How does a protein grip a surface that mixes oily side chains with acidic ones and exposed backbone? Burying the oily parts pays, but every polar group stripped of water needs a new partner. That is the problem at this site on a thioredoxin domain-containing protein from Pentapetalae, and the binder is a nanobody.

Target: VVVKFSATWCKNCKEIASTYRDLADKHPSLVFLSVDVDEMTEFCTSFDIKATPTFYFLRSGQPMDKLVGANKVDLRRMLATIAELSARM

Starting nanobody: QVQLQESGGGLVQAGGSLRLSCAASGYTSSIVFMGWYRQAPGKEREFVAAISRGGSALYADSVKGRFTISRDNAKNTVYLQMNSLKPEDTAVYYCAADKDFLFRNAYWGQGTQVTVSS

The two are predicted to dock like this:
């Protein structure tokens, strides 16, 4: 599972949105979730979100990794790693 | 302890609709999120939708626009309205309840079969 925490006013969130969508299409075996930090505050309570976008990478509900910011290269690499581990399972 | 009882599964033609229900009983004061996961044969259990006590809903992208989760807090019951069903929606649907929307230490129902035929 991949969770993106974002805001509609966030420029960096807008810049990475197409990359996130493309990655979701390439990894249909992974679940992609998008949480708006202003409209969905209850969903943010368990997470320490200090900046947007923030990505959490989870396997069987356990946090594996976290990416803060709109770094497309890191996002692609971390998703490839998660997808590879999920396939080996 | 919390007990979850699911209902509403069945066989439906593609394009059709089903409504799942899940009633929670027992020590329900600790539940903040209720939601649905599904598991198709040979696949891992996957997130479908969750709803907070306050009524905010989160959907997997694959069901957004087709499925609607709702909640009756007085009855501690969550509903999943499934519209425009596709054969790929075929799975056992599990109700979950937890303080966390990822349901890491959740209570789970026994599951209800949803089968979508072409």
């Amino acid at each position: 599972v991949v969770v993106k925490f974002s805001a509609t006013w966030c420029k960096n969130c807008k810049e990475i949105a197409s990359t996130y969508r493309d990655l979701a299409d390439k990894h249909p075996s992974l679940v992609f979730l998008s949480v708006d930090v202003d409209e969905m505050t209850e969903f943010c309570t368990s997470f320490d979100i200090k900046a947007t976008p923030t990505f959490y990478f989870l396997r069987s509900g356990q946090p594996m990794d976290k990416l803060v910011g709109a770094n497309k290269v890191d996002l692609r690499r971390m998703l490839a790693t998660i997808a590879e581990l999920s396939a080996r399972m | 302890q919390v007990q979850l009882q699911e209902s509403g599964g069945g066989l439906v033609q593609a394009g059709g609709s089903l409504r799942l229900s899940c009633a929670a009983s027992g020590y329900t004061s600790s539940i903040v999120f209720m939601g649905w996961y599904r598991q198709a044969p040979g696949k891992e259990r996957e997130f479908v939708a969750a709803i907070s006590r306050g009524g905010s809903a989160l959907y997997a992208d694959s069901v957004k626009g087709r499925f609607t989760i709702s909640r009756d807090n007085a009855k501690n019951t969550v509903y999943l309205q499934m519209n425009s069903l596709k054969p790929e929606d075929t799975a056992v649907y599990y109700c979950a309840a937890d303080k966390d929307f990822l349901f890491r230490n959740a209570y789970w129902g026994q599951g209800t079969q949803v089968t979508v035929s072409s």

Nothing here is measured at the bench: structures and outcomes alike are computed. Numbering is sequential along each chain, without antibody conventions. Each step modifies the incumbent, the best design so far, and is compared with it.

## Step 1: Gly55Lys

Problem: Binder Gly55, in CDR2, only grazes target Glu42. What does Gly55Lys do beside this acid?

Solution: Predicted binding is unchanged, and the starting design stays. The lysine also just grazes Glu42, so its charge apparently finds no firm partner.

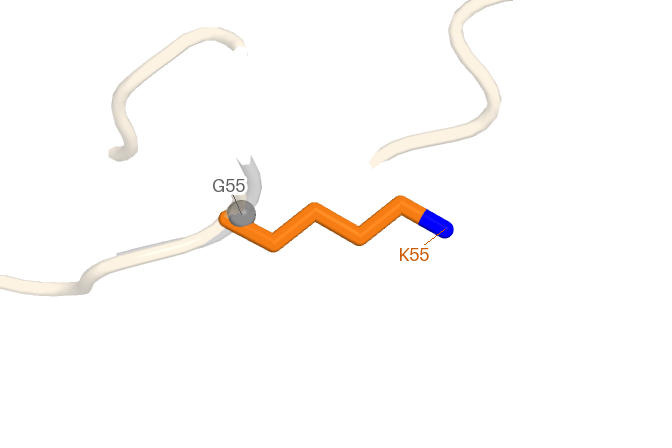
Gly55Lys, with the old residue gray and the new one orange; target residues, blue in the close-ups, are too distant to appear here. The close-ups each come from a single predicted structure, whose polar contacts are dashed; the text goes by what most predictions agree on, which may be fewer bonds.

## Step 2: Phe33Tyr

Problem: Binder Phe33, in CDR1, rests against target Glu42 and Phe43. How does Phe33Tyr, which adds a hydroxyl, fare?

Solution: It underperforms in silico and is dropped. No reliable pose emerges; perhaps the hydroxyl lacks room or a partner.

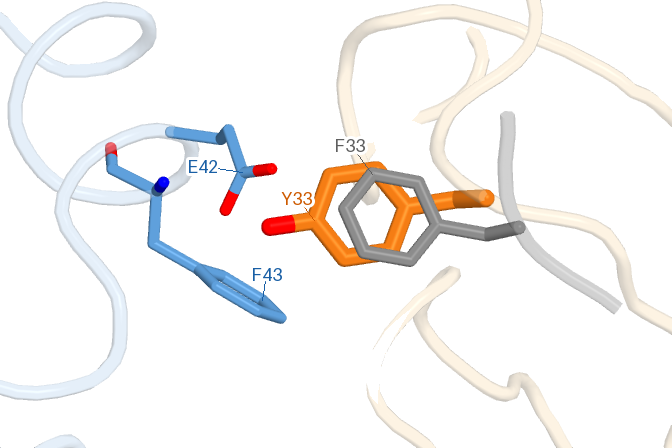
Phe33Tyr beside target Glu42 and Phe43.

## Step 3: Gly54Tyr + Leu58Glu + Phe101Leu

Problem: Binder Gly54 hydrogen-bonds through its backbone to target Glu42. Binder Leu58 contacts target Leu33, Val35, Met40 and Phe43, while Phe101, in CDR3, meets target Phe43 and Phe47. What follows from Gly54Tyr + Leu58Glu + Phe101Leu?

Solution: The trio ranks lower and is discarded, its placement uncertain. Burying a charge at 58 could be costly, but no single replacement can be blamed.

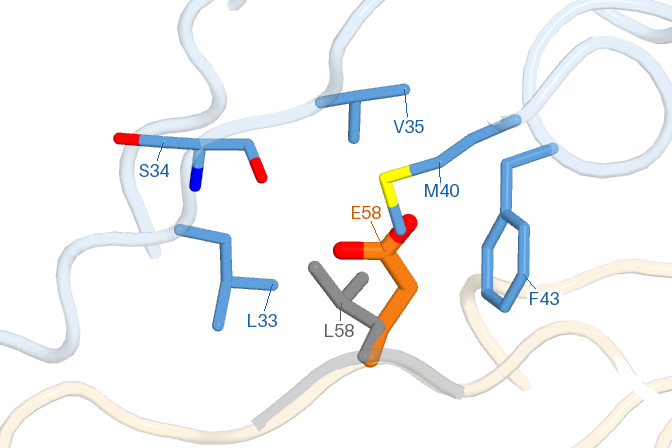
Leu58Glu, overlaid on the earlier pose, with target Leu33, Val35, Met40 and Phe43.

## Step 4: Leu58Arg

Problem: Binder Leu58 sits among those same four hydrophobic target residues. What about Leu58Arg alone?

Solution: Predicted binding is sharply reduced, so leucine stays. The complex has no dependable geometry, plausibly because a long, charged side chain suits this oily patch poorly.

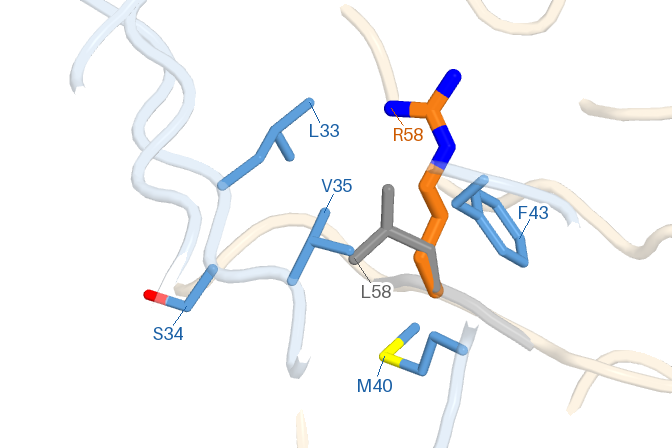
Leu58Arg, overlaid on the earlier pose, with target Leu33, Val35, Met40 and Phe43.

## Step 5: Phe33Leu

Problem: Phe33Leu swaps the binder's ring against target Glu42 and Phe43 for an aliphatic group. What is the effect?

Solution: The replacement is predicted to be deleterious and is set aside. The pose is unresolved, but leucine may cover less of Phe43 than a flat ring does.

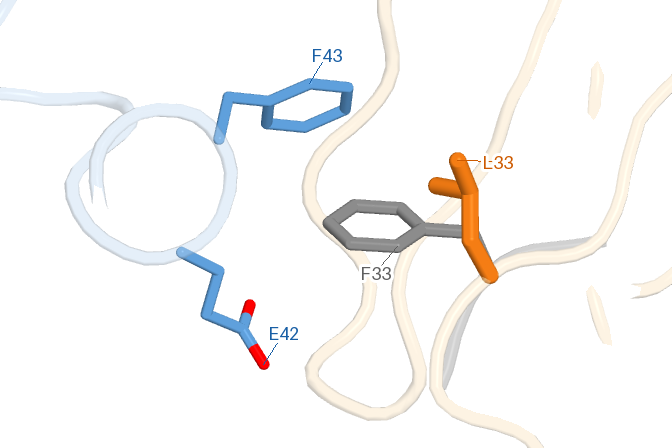
Phe33Leu, overlaid on the earlier pose, with target Glu42 and Phe43.

## Step 6: Gly54Arg

Problem: Binder Gly54 offers target Glu42 a backbone hydrogen bond. What happens with Gly54Arg?

Solution: It is predicted to be neutral and is not adopted. Arg54 leans on Glu42 without that bond, and binder Glu46 picks up target Val31. Gains and losses may cancel.

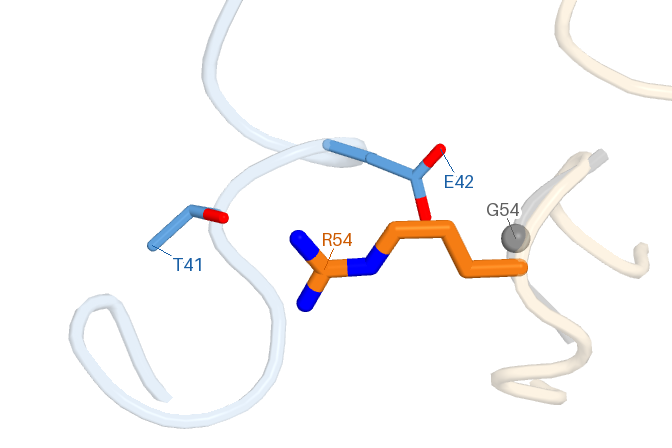
Gly54Arg near target Thr41 and Glu42.

## Step 7: Phe33Ile

Problem: Phe33Ile puts a beta-branched side chain where the binder's ring meets target Glu42 and Phe43. Where does it rank?

Solution: Far lower, with no trustworthy pose, so phenylalanine remains. Together, the three replacements here suggest a need for a plain aromatic ring, beyond hydrophobicity alone.

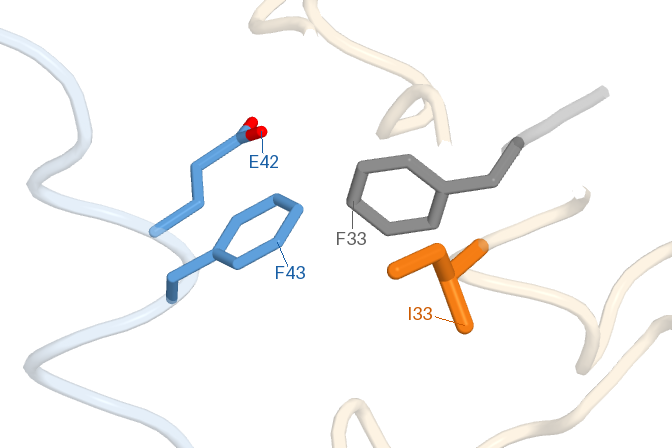
Phe33Ile beside target Glu42 and Phe43.

## Step 8: Gly55Asn + Asp100Lys + Phe101Trp

Problem: Binder Gly55 brushes target Glu42, Asp100 brushes target Ser46, and Phe101 lies against target Phe43 and Phe47. How does Gly55Asn + Asp100Lys + Phe101Trp compare?

Solution: It greatly outperforms the incumbent in silico and replaces it. Trp101 keeps both phenylalanine contacts, reaches target Leu33 and hydrogen-bonds to the backbone of Phe43. Asn55 has no steady contact, and Lys100 only skims Ser46.

In the binder's framework, Glu46 meets target Val31, and Asp61 settles against target Phe32 with a backbone-to-backbone hydrogen bond. Binder Gly54 loses its bond to Glu42, Ser56 its packing on Phe43, and Leu102 its contact with target Leu58. The larger indole and its NH donor are a plausible source of the gain, though the three replacements are not separated here.

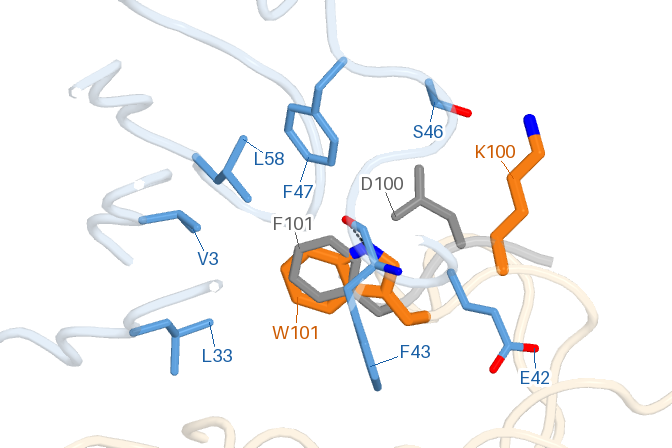
Phe101Trp and Asp100Lys with target Leu33, Phe43, Ser46 and Phe47.

## Step 9: Tyr59Ala

Problem: Binder Tyr59, in CDR2, has only a glancing contact with target Leu33. What comes of Tyr59Ala?

Solution: Predicted binding is improved, making this the incumbent. Ala59 remains marginal, but binder Asp61 gains a hydrogen bond to the backbone of target Ser34, while binder Leu58 loses Leu33. Removing the ring may let the framework settle better against the target's strand.

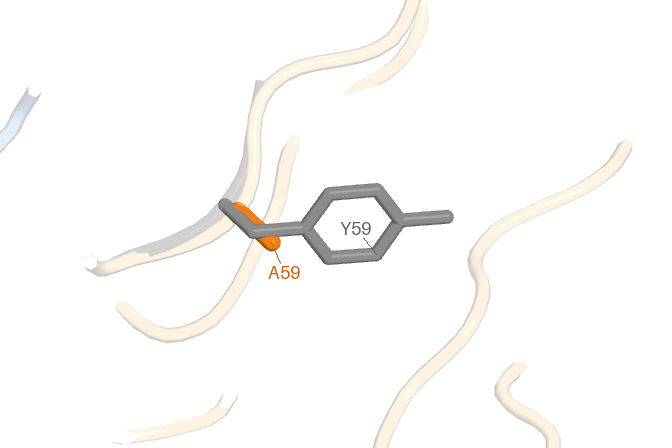
Tyr59Ala, with no target residue near enough to draw.

## Step 10: Ser52Pro

Problem: Binder Ser52, in CDR2, nestles against target Glu42 and hydrogen-bonds to it. What does Ser52Pro do?

Solution: It is predicted to diminish binding severely and is rejected. No convincing pose is found. Proline cannot donate a hydrogen bond and may also distort the loop.

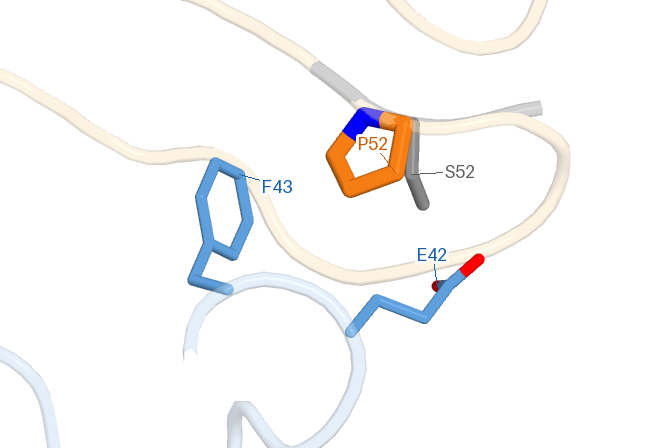
Ser52Pro, overlaid on the earlier pose, with target Glu42 and Phe43.

## Step 11: Ala50Tyr

Problem: Binder Ala50, in CDR2, scarcely reaches target Phe43. How does the larger side chain of Ala50Tyr fare?

Solution: The variant ranks far lower, and alanine stays. Tyr50 does pack against Phe43, binder Glu44 forms a salt bridge with target Arg59, and binder Phe103 meets target Phe47. However, binder Asp61 loses target Leu33 and its bond to the Ser34 backbone, and Leu102 leaves target Gly61. The added bulk probably shifts the binder out of a better fit.

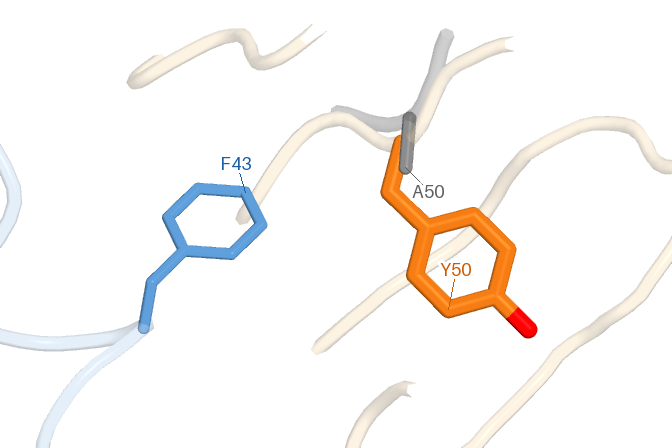
Ala50Tyr beside target Phe43.

## Step 12: Ser52Gln

Problem: Ser52Gln lengthens the binder's hydrogen-bonding partner for target Glu42 while keeping it polar. What results?

Solution: Predicted binding is greatly reduced, so serine is retained. Gln52 merely brushes target Glu39 and Glu42, and the bond is gone. The position seems to need a short donor.

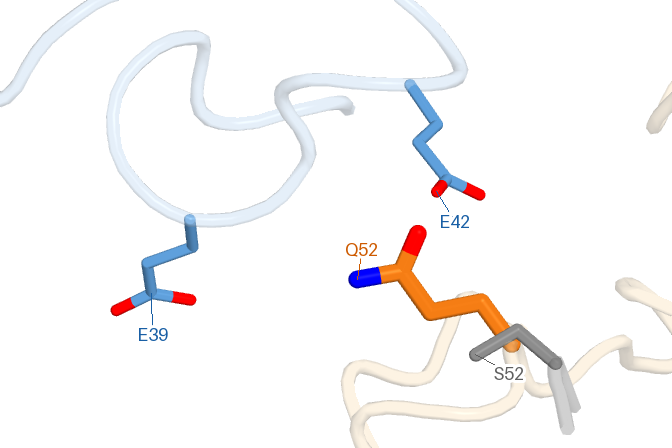
Ser52Gln near target Glu39 and Glu42.

## Step 13: Leu102Ser

Problem: Binder Leu102, in CDR3, covers target Phe47 and Gly61. What is the effect of Leu102Ser?

Solution: It underperforms in silico and is not kept. Ser102 loses Phe47 and hardly reaches Gly61. Binder Ala50 now meets target Phe43, apparently too little to repay the lost nonpolar cover.

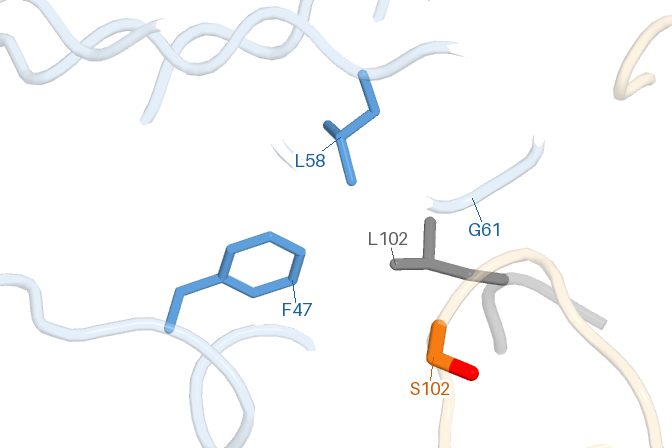
Leu102Ser with target Phe47, Leu58 and Gly61.

## Step 14: Trp101Ile

Problem: Binder Trp101 spans target Leu33, Phe43 and Phe47 and bonds to the Phe43 backbone. How does Trp101Ile compare?

Solution: It is predicted to be strongly deleterious and is dropped. The binder cannot be placed reliably, probably because isoleucine offers neither the broad face nor the side-chain donor.

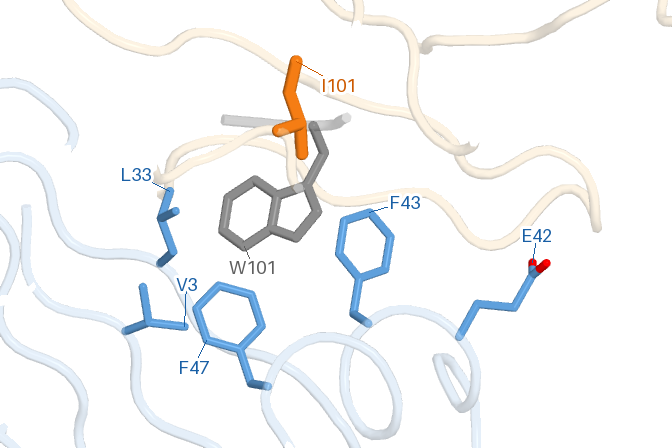
Trp101Ile with target Leu33, Phe43 and Phe47.

## Step 15: Arg104Leu

Problem: Binder Arg104, in CDR3, lies along target Gly61 and Gln62. What does Arg104Leu change?

Solution: The design ranks lower, so arginine stays. Leu104 keeps only Gly61, binder Leu102 loses that same residue, and binder Asp61 loses its bond to the target's Ser34 backbone. Arginine's reach may steady this polar edge.

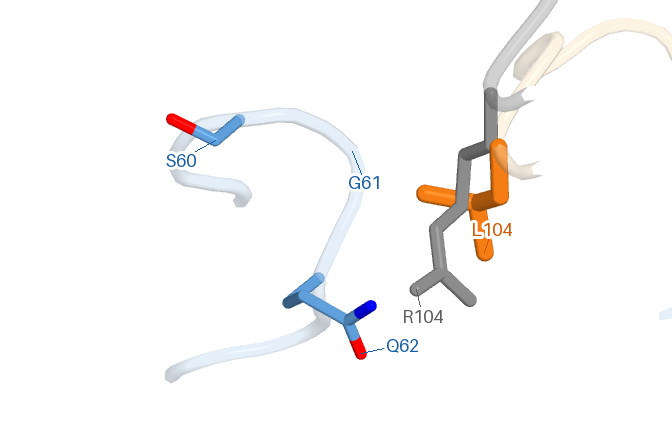
Arg104Leu near target Ser60, Gly61 and Gln62.

## Step 16: Trp101Leu

Problem: Trp101Leu offers a differently branched side chain in place of the binder's indole on target Leu33, Phe43 and Phe47. Where does it land?

Solution: Far below the incumbent in silico, with no settled pose, and tryptophan remains. Both aliphatic replacements point to a need for the indole's size, its hydrogen bond, or both.

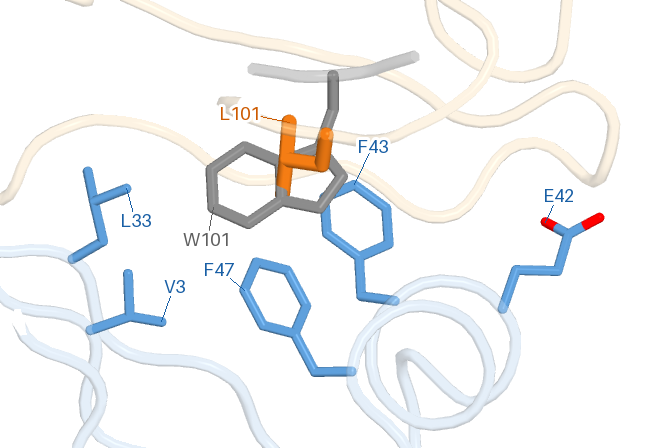
Trp101Leu with target Leu33, Phe43 and Phe47.

## Step 17: Leu58Phe

Problem: Binder Leu58 now contacts target Val35, Met40 and Phe43. What happens with Leu58Phe, which is larger and still hydrophobic?

Solution: It is predicted to diminish binding greatly and is discarded. The pose is indeterminate. Since arginine also ranks far lower, the patch probably selects for size and shape as well as oiliness.

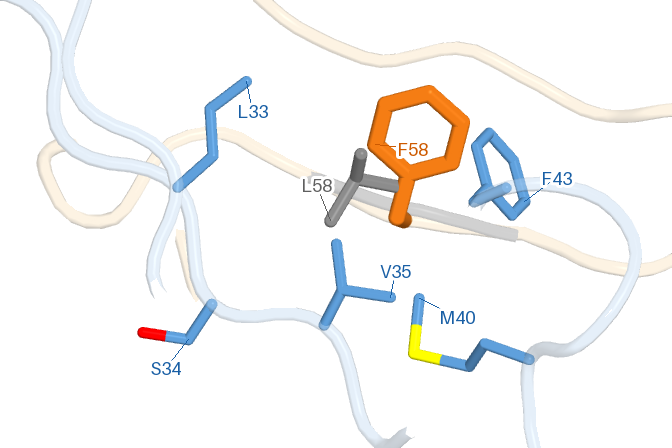
Leu58Phe, overlaid on the earlier pose, with target Val35, Met40 and Phe43.

## Step 18: Ser52Tyr + Ser56Val + Leu58His

Problem: Binder Ser52 bonds to target Glu42, Ser56 skims target Glu39, Met40, Glu42 and Phe43, and Leu58 occupies its oily patch. How does Ser52Tyr + Ser56Val + Leu58His fare?

Solution: The combination underperforms by a wide margin in silico and is rejected, with no credible pose. Positions 52 and 58 are both sensitive in earlier steps, so either could explain it; valine's contribution is unknown.

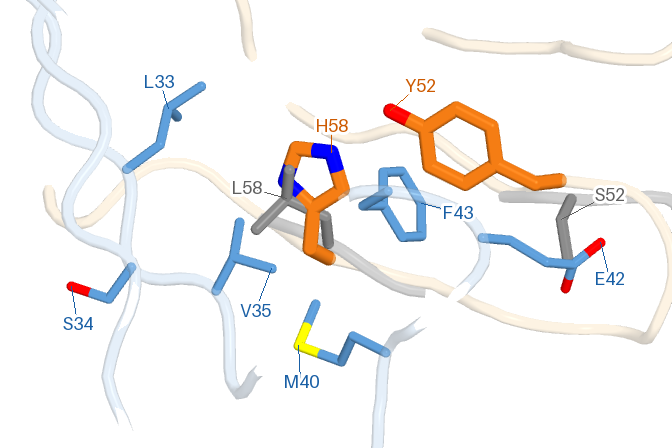
Leu58His and Ser52Tyr, overlaid on the earlier pose, with target Val35, Met40, Glu42 and Phe43.

## Step 19: Lys100Asp

Problem: Binder Lys100 only skims target Ser46. What does Lys100Asp, restoring the original residue, do?

Solution: It is predicted to boost binding and becomes the incumbent. Asp100 has no steady target contact, so the contacts do not explain the gain. The result does suggest that lysine is not the source of step 8's improvement.

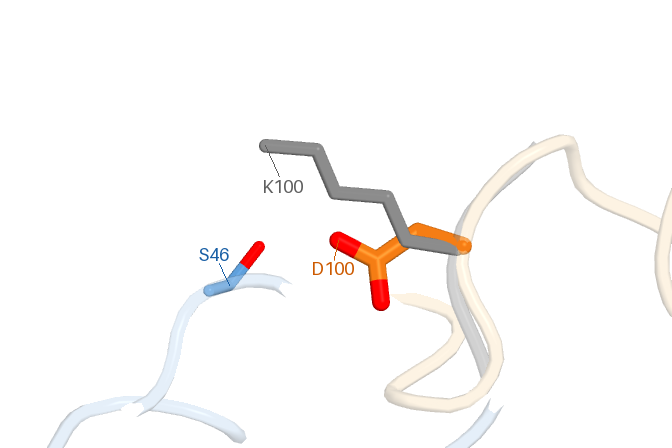
Lys100Asp near target Ser46.

## What the target wants

The best design overall carries Gly55Asn + Tyr59Ala + Phe101Trp. It ranks far higher than the start, and its interface is predicted with confidence.

Final nanobody: QVQLQESGGGLVQAGGSLRLSCAASGYTSSIVFMGWYRQAPGKEREFVAAISRGNSALAADSVKGRFTISRDNAKNTVYLQMNSLKPEDTAVYYCAADKDWLFRNAYWGQGTQVTVSS

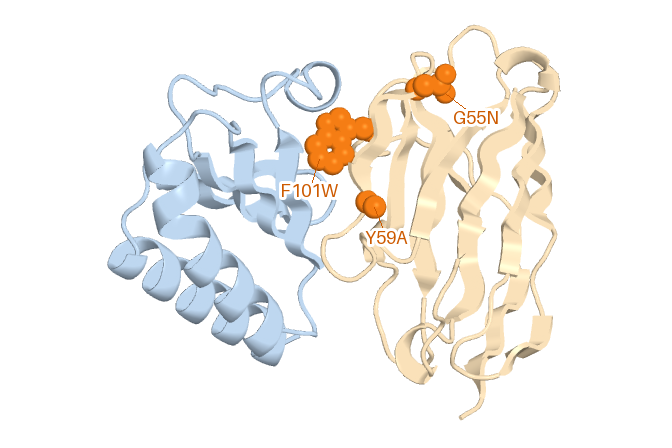
The final complex, with the target pale blue, the binder pale orange and side chains that differ from the start as orange spheres.

The predictions favor surrounding target Phe43 with closely fitted hydrophobic side chains: a plain phenyl ring at binder 33, leucine at 58, and tryptophan at 101, which also covers target Leu33 and Phe47 and supplies a backbone-directed hydrogen bond. They favor a short donor, serine, at binder 52 for target Glu42, with Leu102 over target Phe47 and Arg104 beside target Gly61.

The framework contributes too, although its contacting residues are not varied here. Binder Glu46 and Phe47 rest on target Val31 and Leu33, respectively, and binder Asp61 hydrogen-bonds to target Phe32 and Ser34. Alanine is preferred over tyrosine at binder 50 and 59, and aspartate over lysine at 100, while 54 and 55 appear more tolerant.

The predictions argue against charge or extra bulk at binder 58, aliphatic substitutes at 33 and 101, a longer side chain or proline at 52, and new contacts that come at the expense of the existing fit.